The target was a NUDIX hydrolase from Pseudomonas.

Target sequence: MKLRATVICKRDGQVLYVRKPKSRWALPGGKIESGETPVQAAVRELSEETGLVNLDLLYLAAYEKDEVTHYVFMTQVPSSIEPSPQNEISACKWLASKNLGDLKASSATKTIVKSYALQG

Starting minibinder: MTNRETFGELDPIADALYFKALRLGDHETAEHILRTKSRVWNLVYADSPKAPQALKDMAAFLERMKPKLQ

Folding the sequences together gives this model.
């Protein structure tokens, strides 16, 4: 069983997605390393992938699919700060919830957003 | 059982009730469940001395929600 931290970053009815070159879009996040709590991994991955720091993360759920458990967090991103692609991430984009169906993303990513982000 | 293990048993119960509240259109209850889960999660993962009582309170809250969402 792989353990991942996954973060729904919200701003103005939109959710932040990241991707590596030529990859499908995903929520910011990654493997929870030995000795990390899920929230520590979420904070680290946000910084490593988007440069976002000093945000309060709200735990939402543990979502399991295909032998991967996602510890899902949510945060509100103030308009005063902008995410930017870091390290292996080639692009970040904000996408309104109504356009989720057009996003080239895994079914896990789409299910997580539908389950926890569309309510507010 | 540790506090994290106890939370791990309650989490899927809370999640199931959350989705049931959404299916019933009871968004206020759905939001209350998420907020309760998040508050207790924070206490558990901070190793707060308040975590054991918070877990008991969460379990009782979830038991109250089951018949409400029938």
């Amino acid at each position: 069983m792989k353990l991942r931290a996954t973060v729904i970053c919200k701003r103005d009815g939109q959710v932040l997605y990241v991707r590596k070159p030529k990859s499908r879009w995903a929520l910011p996040g990654g493997k929870i390393e030995s000795g990390e709590t899920p929230v520590q991994a979420a904070v680290r991955e946000l910084s490593e992938e988007t440069g976002l720091v000093n945000l309060d993360l709200l735990y939402l759920a543990a979502y399991e699919k295909d032998e991967v458990t996602h510890y899902v967090f949510m945060t509100q991103v103030p308009s005063s700060i902008e995410p930017s692609p870091q390290n292996e991430i080639s692009a970040c984009k904000w996408l309104a919830s109504k356009n989720l169906g057009d996003l080239k993303a895994s079914s896990a990513t789409k299910t997580i957003v539908k389950s926890y982000a569309l309510q507010g | 059982m540790t506090n994290r293990e106890t939370f791990g048993e309650l989490d899927p119960i809370a999640d199931a009730l959350y989705f049931k509240a959404l299916r019933l259109g009871d968004h206020e209850t759905a939001e209350h469940i998420l907020r309760t889960k998040s508050r207790v999660w924070n206490l558990v993962y901070a190793d707060s001395p308040k975590a054991p009582q918070a877990l008991k309170d969460m379990a009782a809250f979830l038991e109250r929600m089951k018949p409400k969402l029938q």

All structures and effects on binding described here were computed, and none was measured.

The first round tested K37L, in the binder's second helix, and predicted affinity fell steeply. Lys37 had rested against the target's Tyr59 and donated a hydrogen bond to the backbone of its Leu60. A leucine side chain cannot make that bond, which may explain why the variant had no reliable placement on the target. The starting design remained the incumbent.

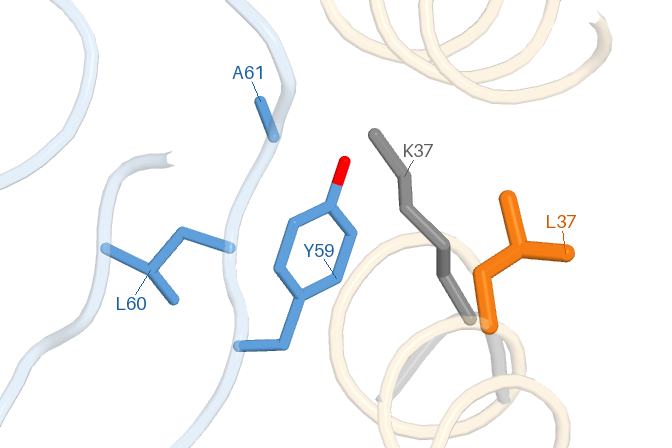
K37L laid onto the earlier pose, with the old side chain in gray, the new one in orange and the target's Tyr59, Leu60 and Ala61 in blue. These views use one predicted model apiece and draw its polar contacts as dashes; the text goes by what most predictions agree on, which may be fewer bonds.

With K37V at the same position, the design was predicted to bind far worse. No convincing complex emerged here either. Valine lacks both the reach and the amino group of lysine, and its branch close to the backbone is an added liability in a helix.

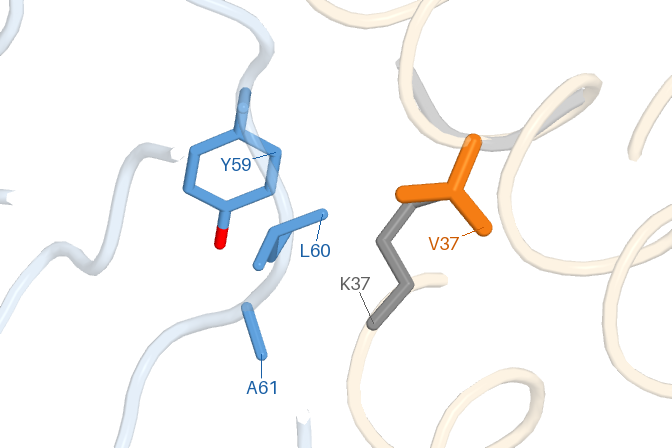
K37V placed on the earlier pose, beside the target's Tyr59, Leu60 and Ala61.

Round three introduced F19D in the first helix, and computed binding went up. Phe19 had leaned on the target's Ser115 and Tyr116, whereas Asp19 had no lasting partner, and the binder shifted. Its Asp11 let go of the target's Tyr59, and its Asp15 lost a hydrogen bond to the target's Tyr116. In exchange, the binder's Leu34 and Arg35 settled against the target's Leu58, and Arg35 formed a salt bridge with the target's Asp56. Removing the ring probably allowed the second helix to seat more favorably. This variant became the incumbent.

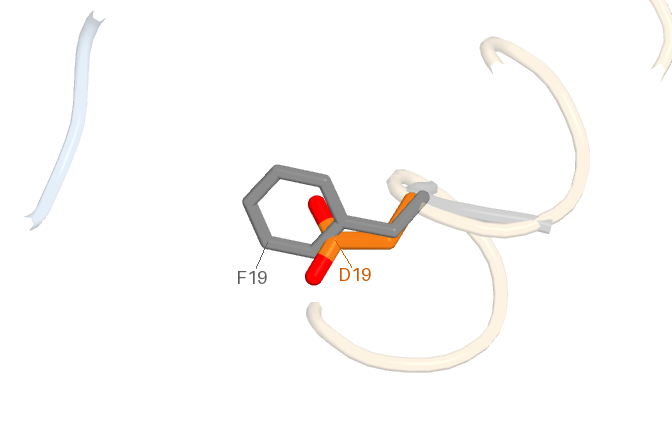
F19D with the old binder laid onto the new pose, where no target residue lies close enough to be drawn.

Y45L, in the second helix, was predicted to be very harmful. In the incumbent, Tyr45 lay against the target's Pro38 and Tyr71, both natural partners for a flat aromatic ring. Leucine is hydrophobic too, but is shorter and offers no such face, a plausible reason why the binder could no longer be positioned with any certainty.

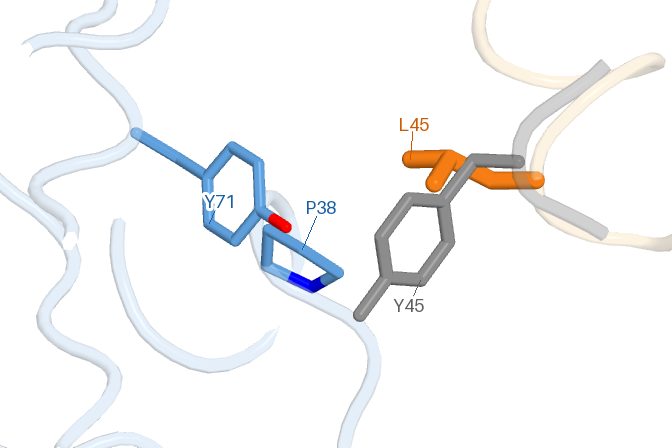
Y45L superimposed on the earlier pose, near the target's Pro38 and Tyr71.

The next mutation, R35L in the same helix, sent computed binding sharply down. Arg35 had paired its charge with the target's Asp56 while lying along the target's Leu58. Leucine could in principle supply the nonpolar contact, though not the salt bridge, but the modelled complex was too uncertain to show what survived.

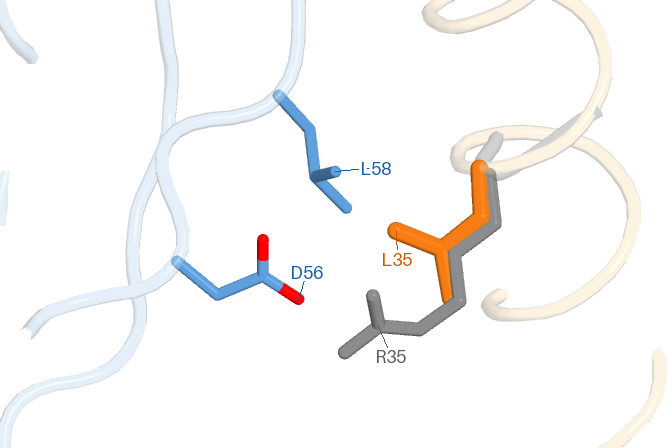
R35L set on the earlier pose, with the target's Asp56 and Leu58.

Round six made L22Y in the first helix, and the variant was predicted to bind much worse. Leu22 had only grazed the target's Gln119, yet with tyrosine the binder found no dependable position. So faint a contact did not account for the loss, although the larger ring may have been hard to accommodate.

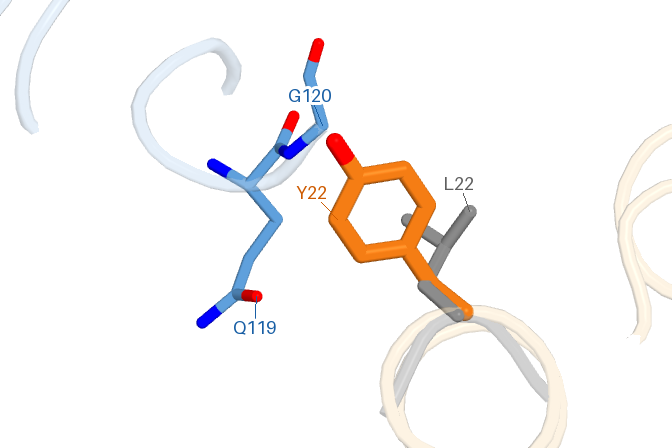
L22Y overlaid on the earlier pose, next to the target's Gln119 and Gly120.

Predicted affinity fell when S38T was made in the second helix. Ser38 had nestled against the target's Leu58 and Tyr59 and hydrogen-bonded to the backbone of the latter. Threonine kept all of these interactions, so the contacts gave no direct explanation. Its extra methyl group may have fitted awkwardly where the helix ran close to the target's strand.

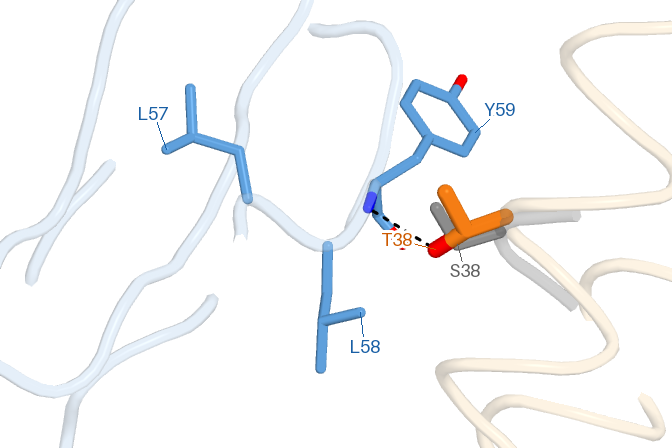
S38T alongside the target's Leu57, Leu58 and Tyr59.

In round eight, Y45H brought a large drop in computed binding. Where tyrosine had packed against the target's Pro38 and Tyr71, histidine only brushed them and the neighboring Thr37. Aromatic character alone was apparently insufficient, perhaps because the smaller, more polar ring covered this patch poorly.

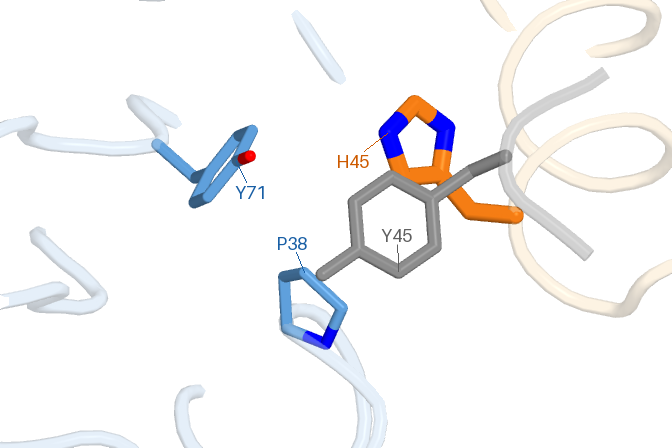
Y45H with the target's Pro38 and Tyr71.

The second-helix mutation N42E was predicted to be strongly harmful. Asn42 had made glancing contact with the target's Val39, and glutamate held no stable contact at all. Little packing was lost, so the size of the effect was unexplained, though a negative charge near a hydrophobic surface may have carried a cost.

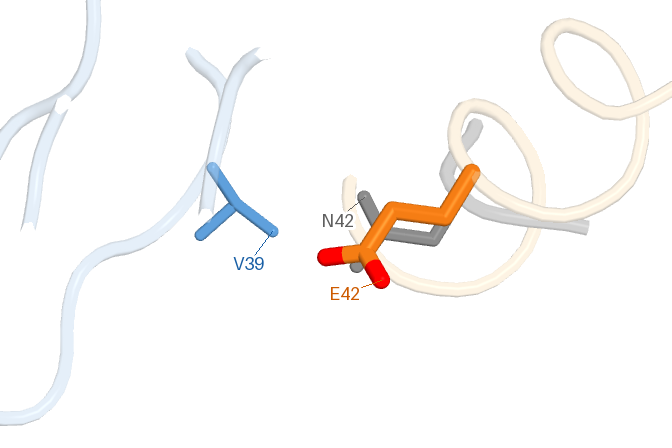
N42E near the target's Val39.

Round ten tried S38I, and predicted affinity fell a long way. The variant had no well-defined binding mode. Isoleucine removed the hydroxyl suited to bonding with the backbone of the target's Tyr59 and added branched bulk where serine had met the strand. Either change could have unseated the helix.

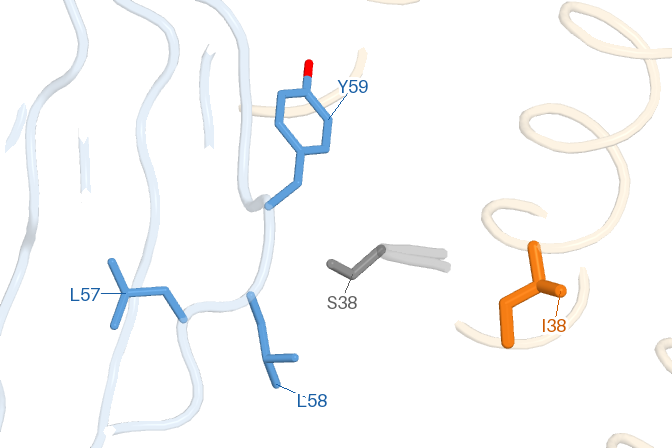
S38I laid onto the earlier pose, beside the target's Leu57, Leu58 and Tyr59.

A design carrying L34M in the second helix was predicted to bind far worse. Leu34 had sat against the target's Leu58 and Leu60, whereas the arrangement with methionine was doubtful. As both side chains are hydrophobic, the difference may have lain in shape, with compact, branched leucine fitting this surface better than a longer, more flexible chain.

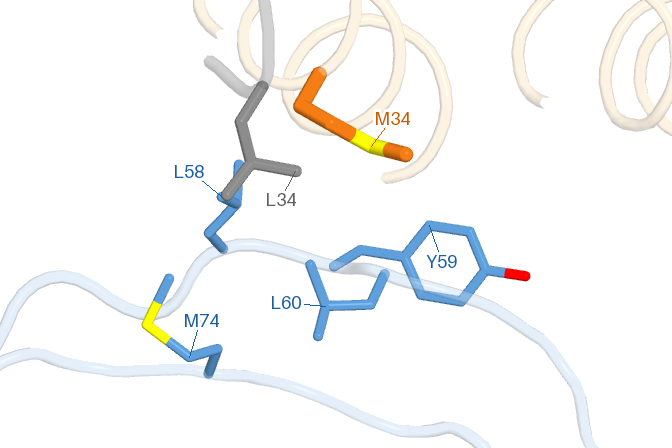
L34M among the target's Leu58, Tyr59, Leu60 and Met74.

K37R followed, and computed binding went down markedly. Arginine preserved the positive charge and the hydrogen bond to the backbone of the target's Leu60, but lost the packing that lysine had made on that residue and the adjacent Tyr59. The binder's Phe7 also parted from Tyr59. The site thus seemed to need lysine's slender shape as well as a hydrogen-bond donor.

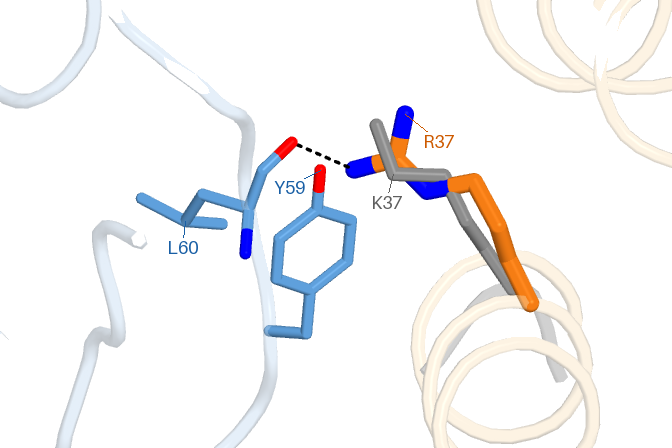
K37R next to the target's Tyr59 and Leu60.

Round thirteen made W41F in the second helix, and predicted affinity rose. Like tryptophan before it, phenylalanine packed among the target's Pro38, Tyr59, Tyr71 and Phe73, and the binder's Asn42 now came to rest on the target's Val39. The smaller ring may have satisfied this largely aromatic cluster while letting the helix settle closer. The mutation joined F19D in the incumbent.

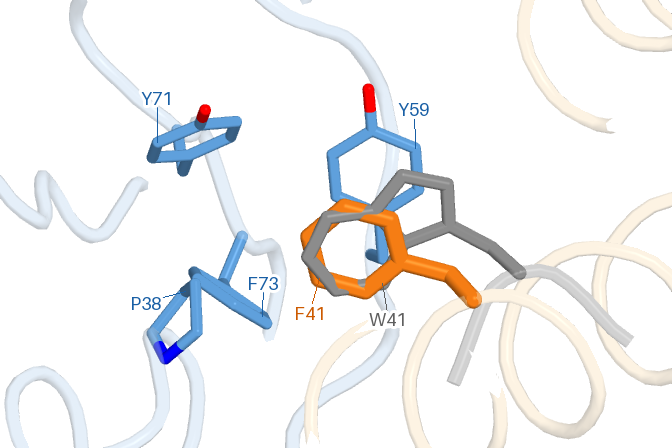
W41F amid the target's Pro38, Tyr59, Tyr71 and Phe73.

On that background, S38F was predicted to be highly harmful. Serine's snug contact with the target's Leu58 and Tyr59, including its backbone hydrogen bond, gave way to a complex that could not be modelled reliably. Together with the threonine and isoleucine variants, this suggested that the position had comfortable room only for a very small side chain.

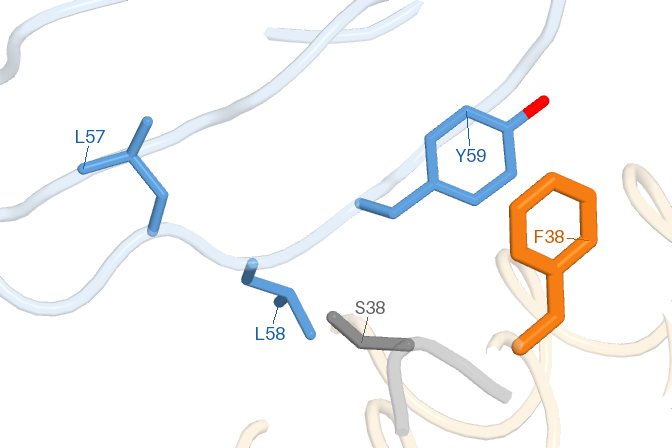
S38F with the target's Leu57, Leu58 and Tyr59.

Computed binding dropped heavily with F41L. Leucine still reached the target's Pro38, Tyr59, Tyr71 and Phe73, but the binder's Ser38 lost its packing on the target's Leu58 and Tyr59. New contacts from the binder's Asp11 and Tyr45, to the target's Tyr59 and Thr37 respectively, did not compensate. Since both phenylalanine and tryptophan had served here, the cluster probably preferred an aromatic partner.

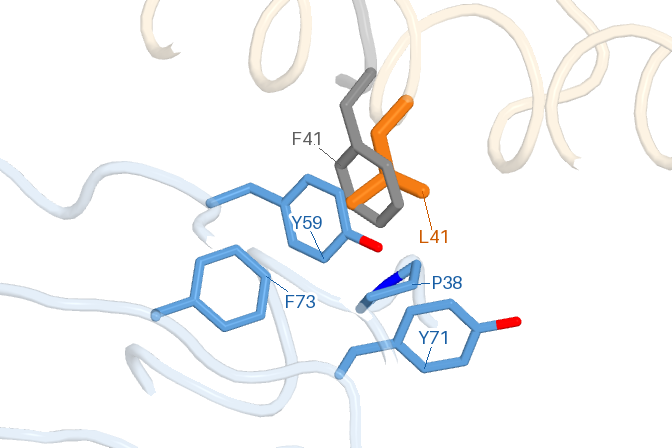
F41L shown with the target's Pro38, Tyr59, Tyr71 and Phe73.

Round sixteen placed D15L in the first helix, and the design was predicted to bind better. Asp15 had just reached the target's Leu60, and leucine lightly touched that residue along with the target's Ala61 and Tyr116. Elsewhere, the binder's Asp11 regained its hydrogen bond to the target's Tyr59, while its Tyr18 and Leu22 packed on the target's Leu60 and Gln119 respectively. Its Lys37 no longer lay against Tyr59. Removing a charge beside nonpolar groups probably eased the approach of the first helix. D15L was carried forward with F19D and W41F.

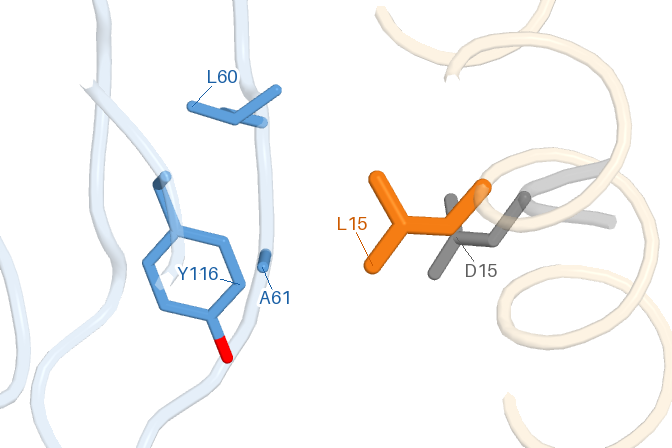
D15L near the target's Leu60, Ala61 and Tyr116.

R35Y was predicted to be harmless, leaving computed binding about level. Tyrosine gave up the salt bridge to the target's Asp56 but maintained contact with its Leu58. The charge pair therefore appeared dispensable, at least on this background, and the earlier loss with leucine may have owed more to reach or shape. With no gain, the incumbent kept Arg35.

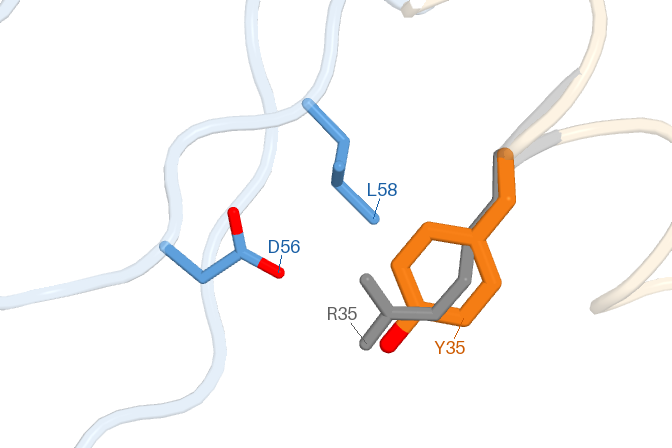
R35Y beside the target's Asp56 and Leu58.

In round eighteen, Y45R made predicted affinity fall sharply. Tyrosine had still been resting on the target's Pro38 and Tyr71, and with arginine no trustworthy pose was found. A flexible, charged side chain presumably could not replace the broad ring, in keeping with the results for leucine and histidine.

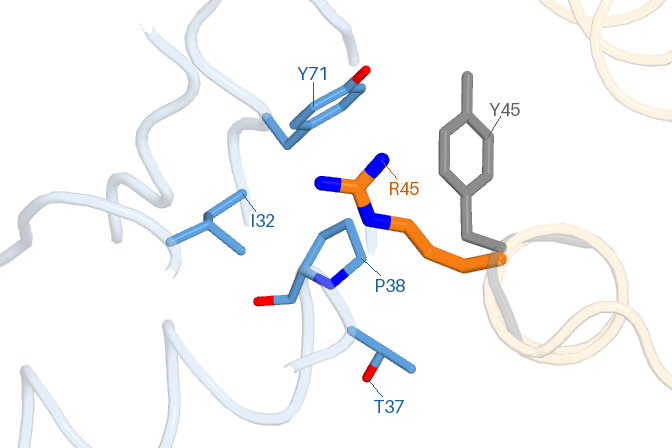
Y45R placed on the earlier pose, with the target's Ile32, Thr37, Pro38 and Tyr71.

L22Y was then tested on the updated incumbent and was predicted to be severely harmful. Leu22 by now packed against the target's Gln119, and tyrosine once more left the binder's placement unresolved. The same result on two backgrounds pointed to a poor fit for the larger side chain, although the cause could not be seen.

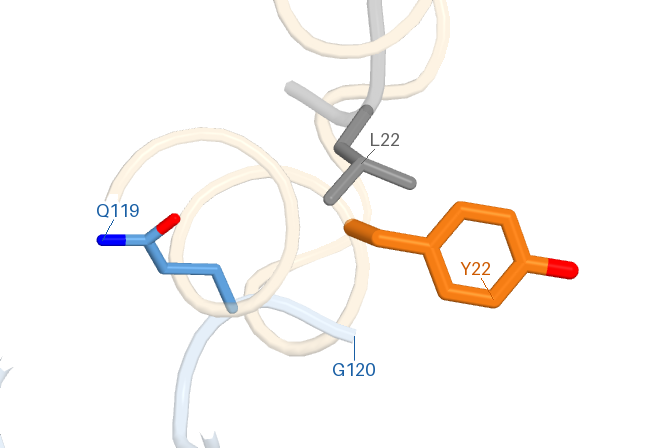
L22Y superimposed on the earlier pose, by the target's Gln119 and Gly120.

The best design of the series combined D15L, F19D and W41F. It had a confidently modelled interface and was predicted to bind far better than the starting minibinder.

Its sequence: MTNRETFGELDPIALALYDKALRLGDHETAEHILRTKSRVFNLVYADSPKAPQALKDMAAFLERMKPKLQ

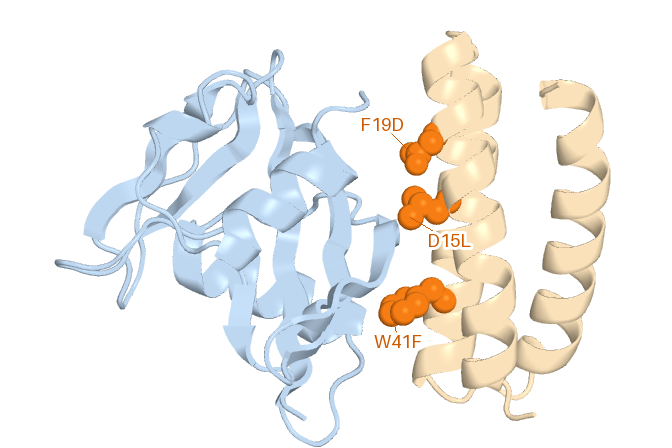
The whole final complex, with the target in pale blue, the binder in pale orange and the side chains changed by D15L, F19D and W41F as orange spheres.

Overall, the predictions favored a helix fitted closely to the target's strand from Leu58 to Leu60 and to the nearby cluster of Pro38, Tyr71 and Phe73. Along that binder helix, they preferred a branched, hydrophobic leucine at 34, and a slender lysine at 37 and a small serine at 38 to hydrogen-bond with the target's backbone. Aromatic rings did best against the cluster, with phenylalanine at 41 and tyrosine at 45. Position 35 accepted arginine or tyrosine against the target's Leu58, and neutral asparagine suited position 42. The binder's first helix gave support through Phe7, Asp11, Tyr18 and Leu22, and fared better with leucine than aspartate at 15, and with aspartate than phenylalanine at 19.

The changes to avoid, by the same predictions, were added bulk at binder positions 22 and 38, a negative charge at 42, leucine at 35 or 41, and smaller or charged substitutes for the ring at 45. Even conservative exchanges, such as methionine at 34 or arginine at 37, were strongly disfavored, suggesting that this surface asked for the shape of a side chain as much as for its chemical class.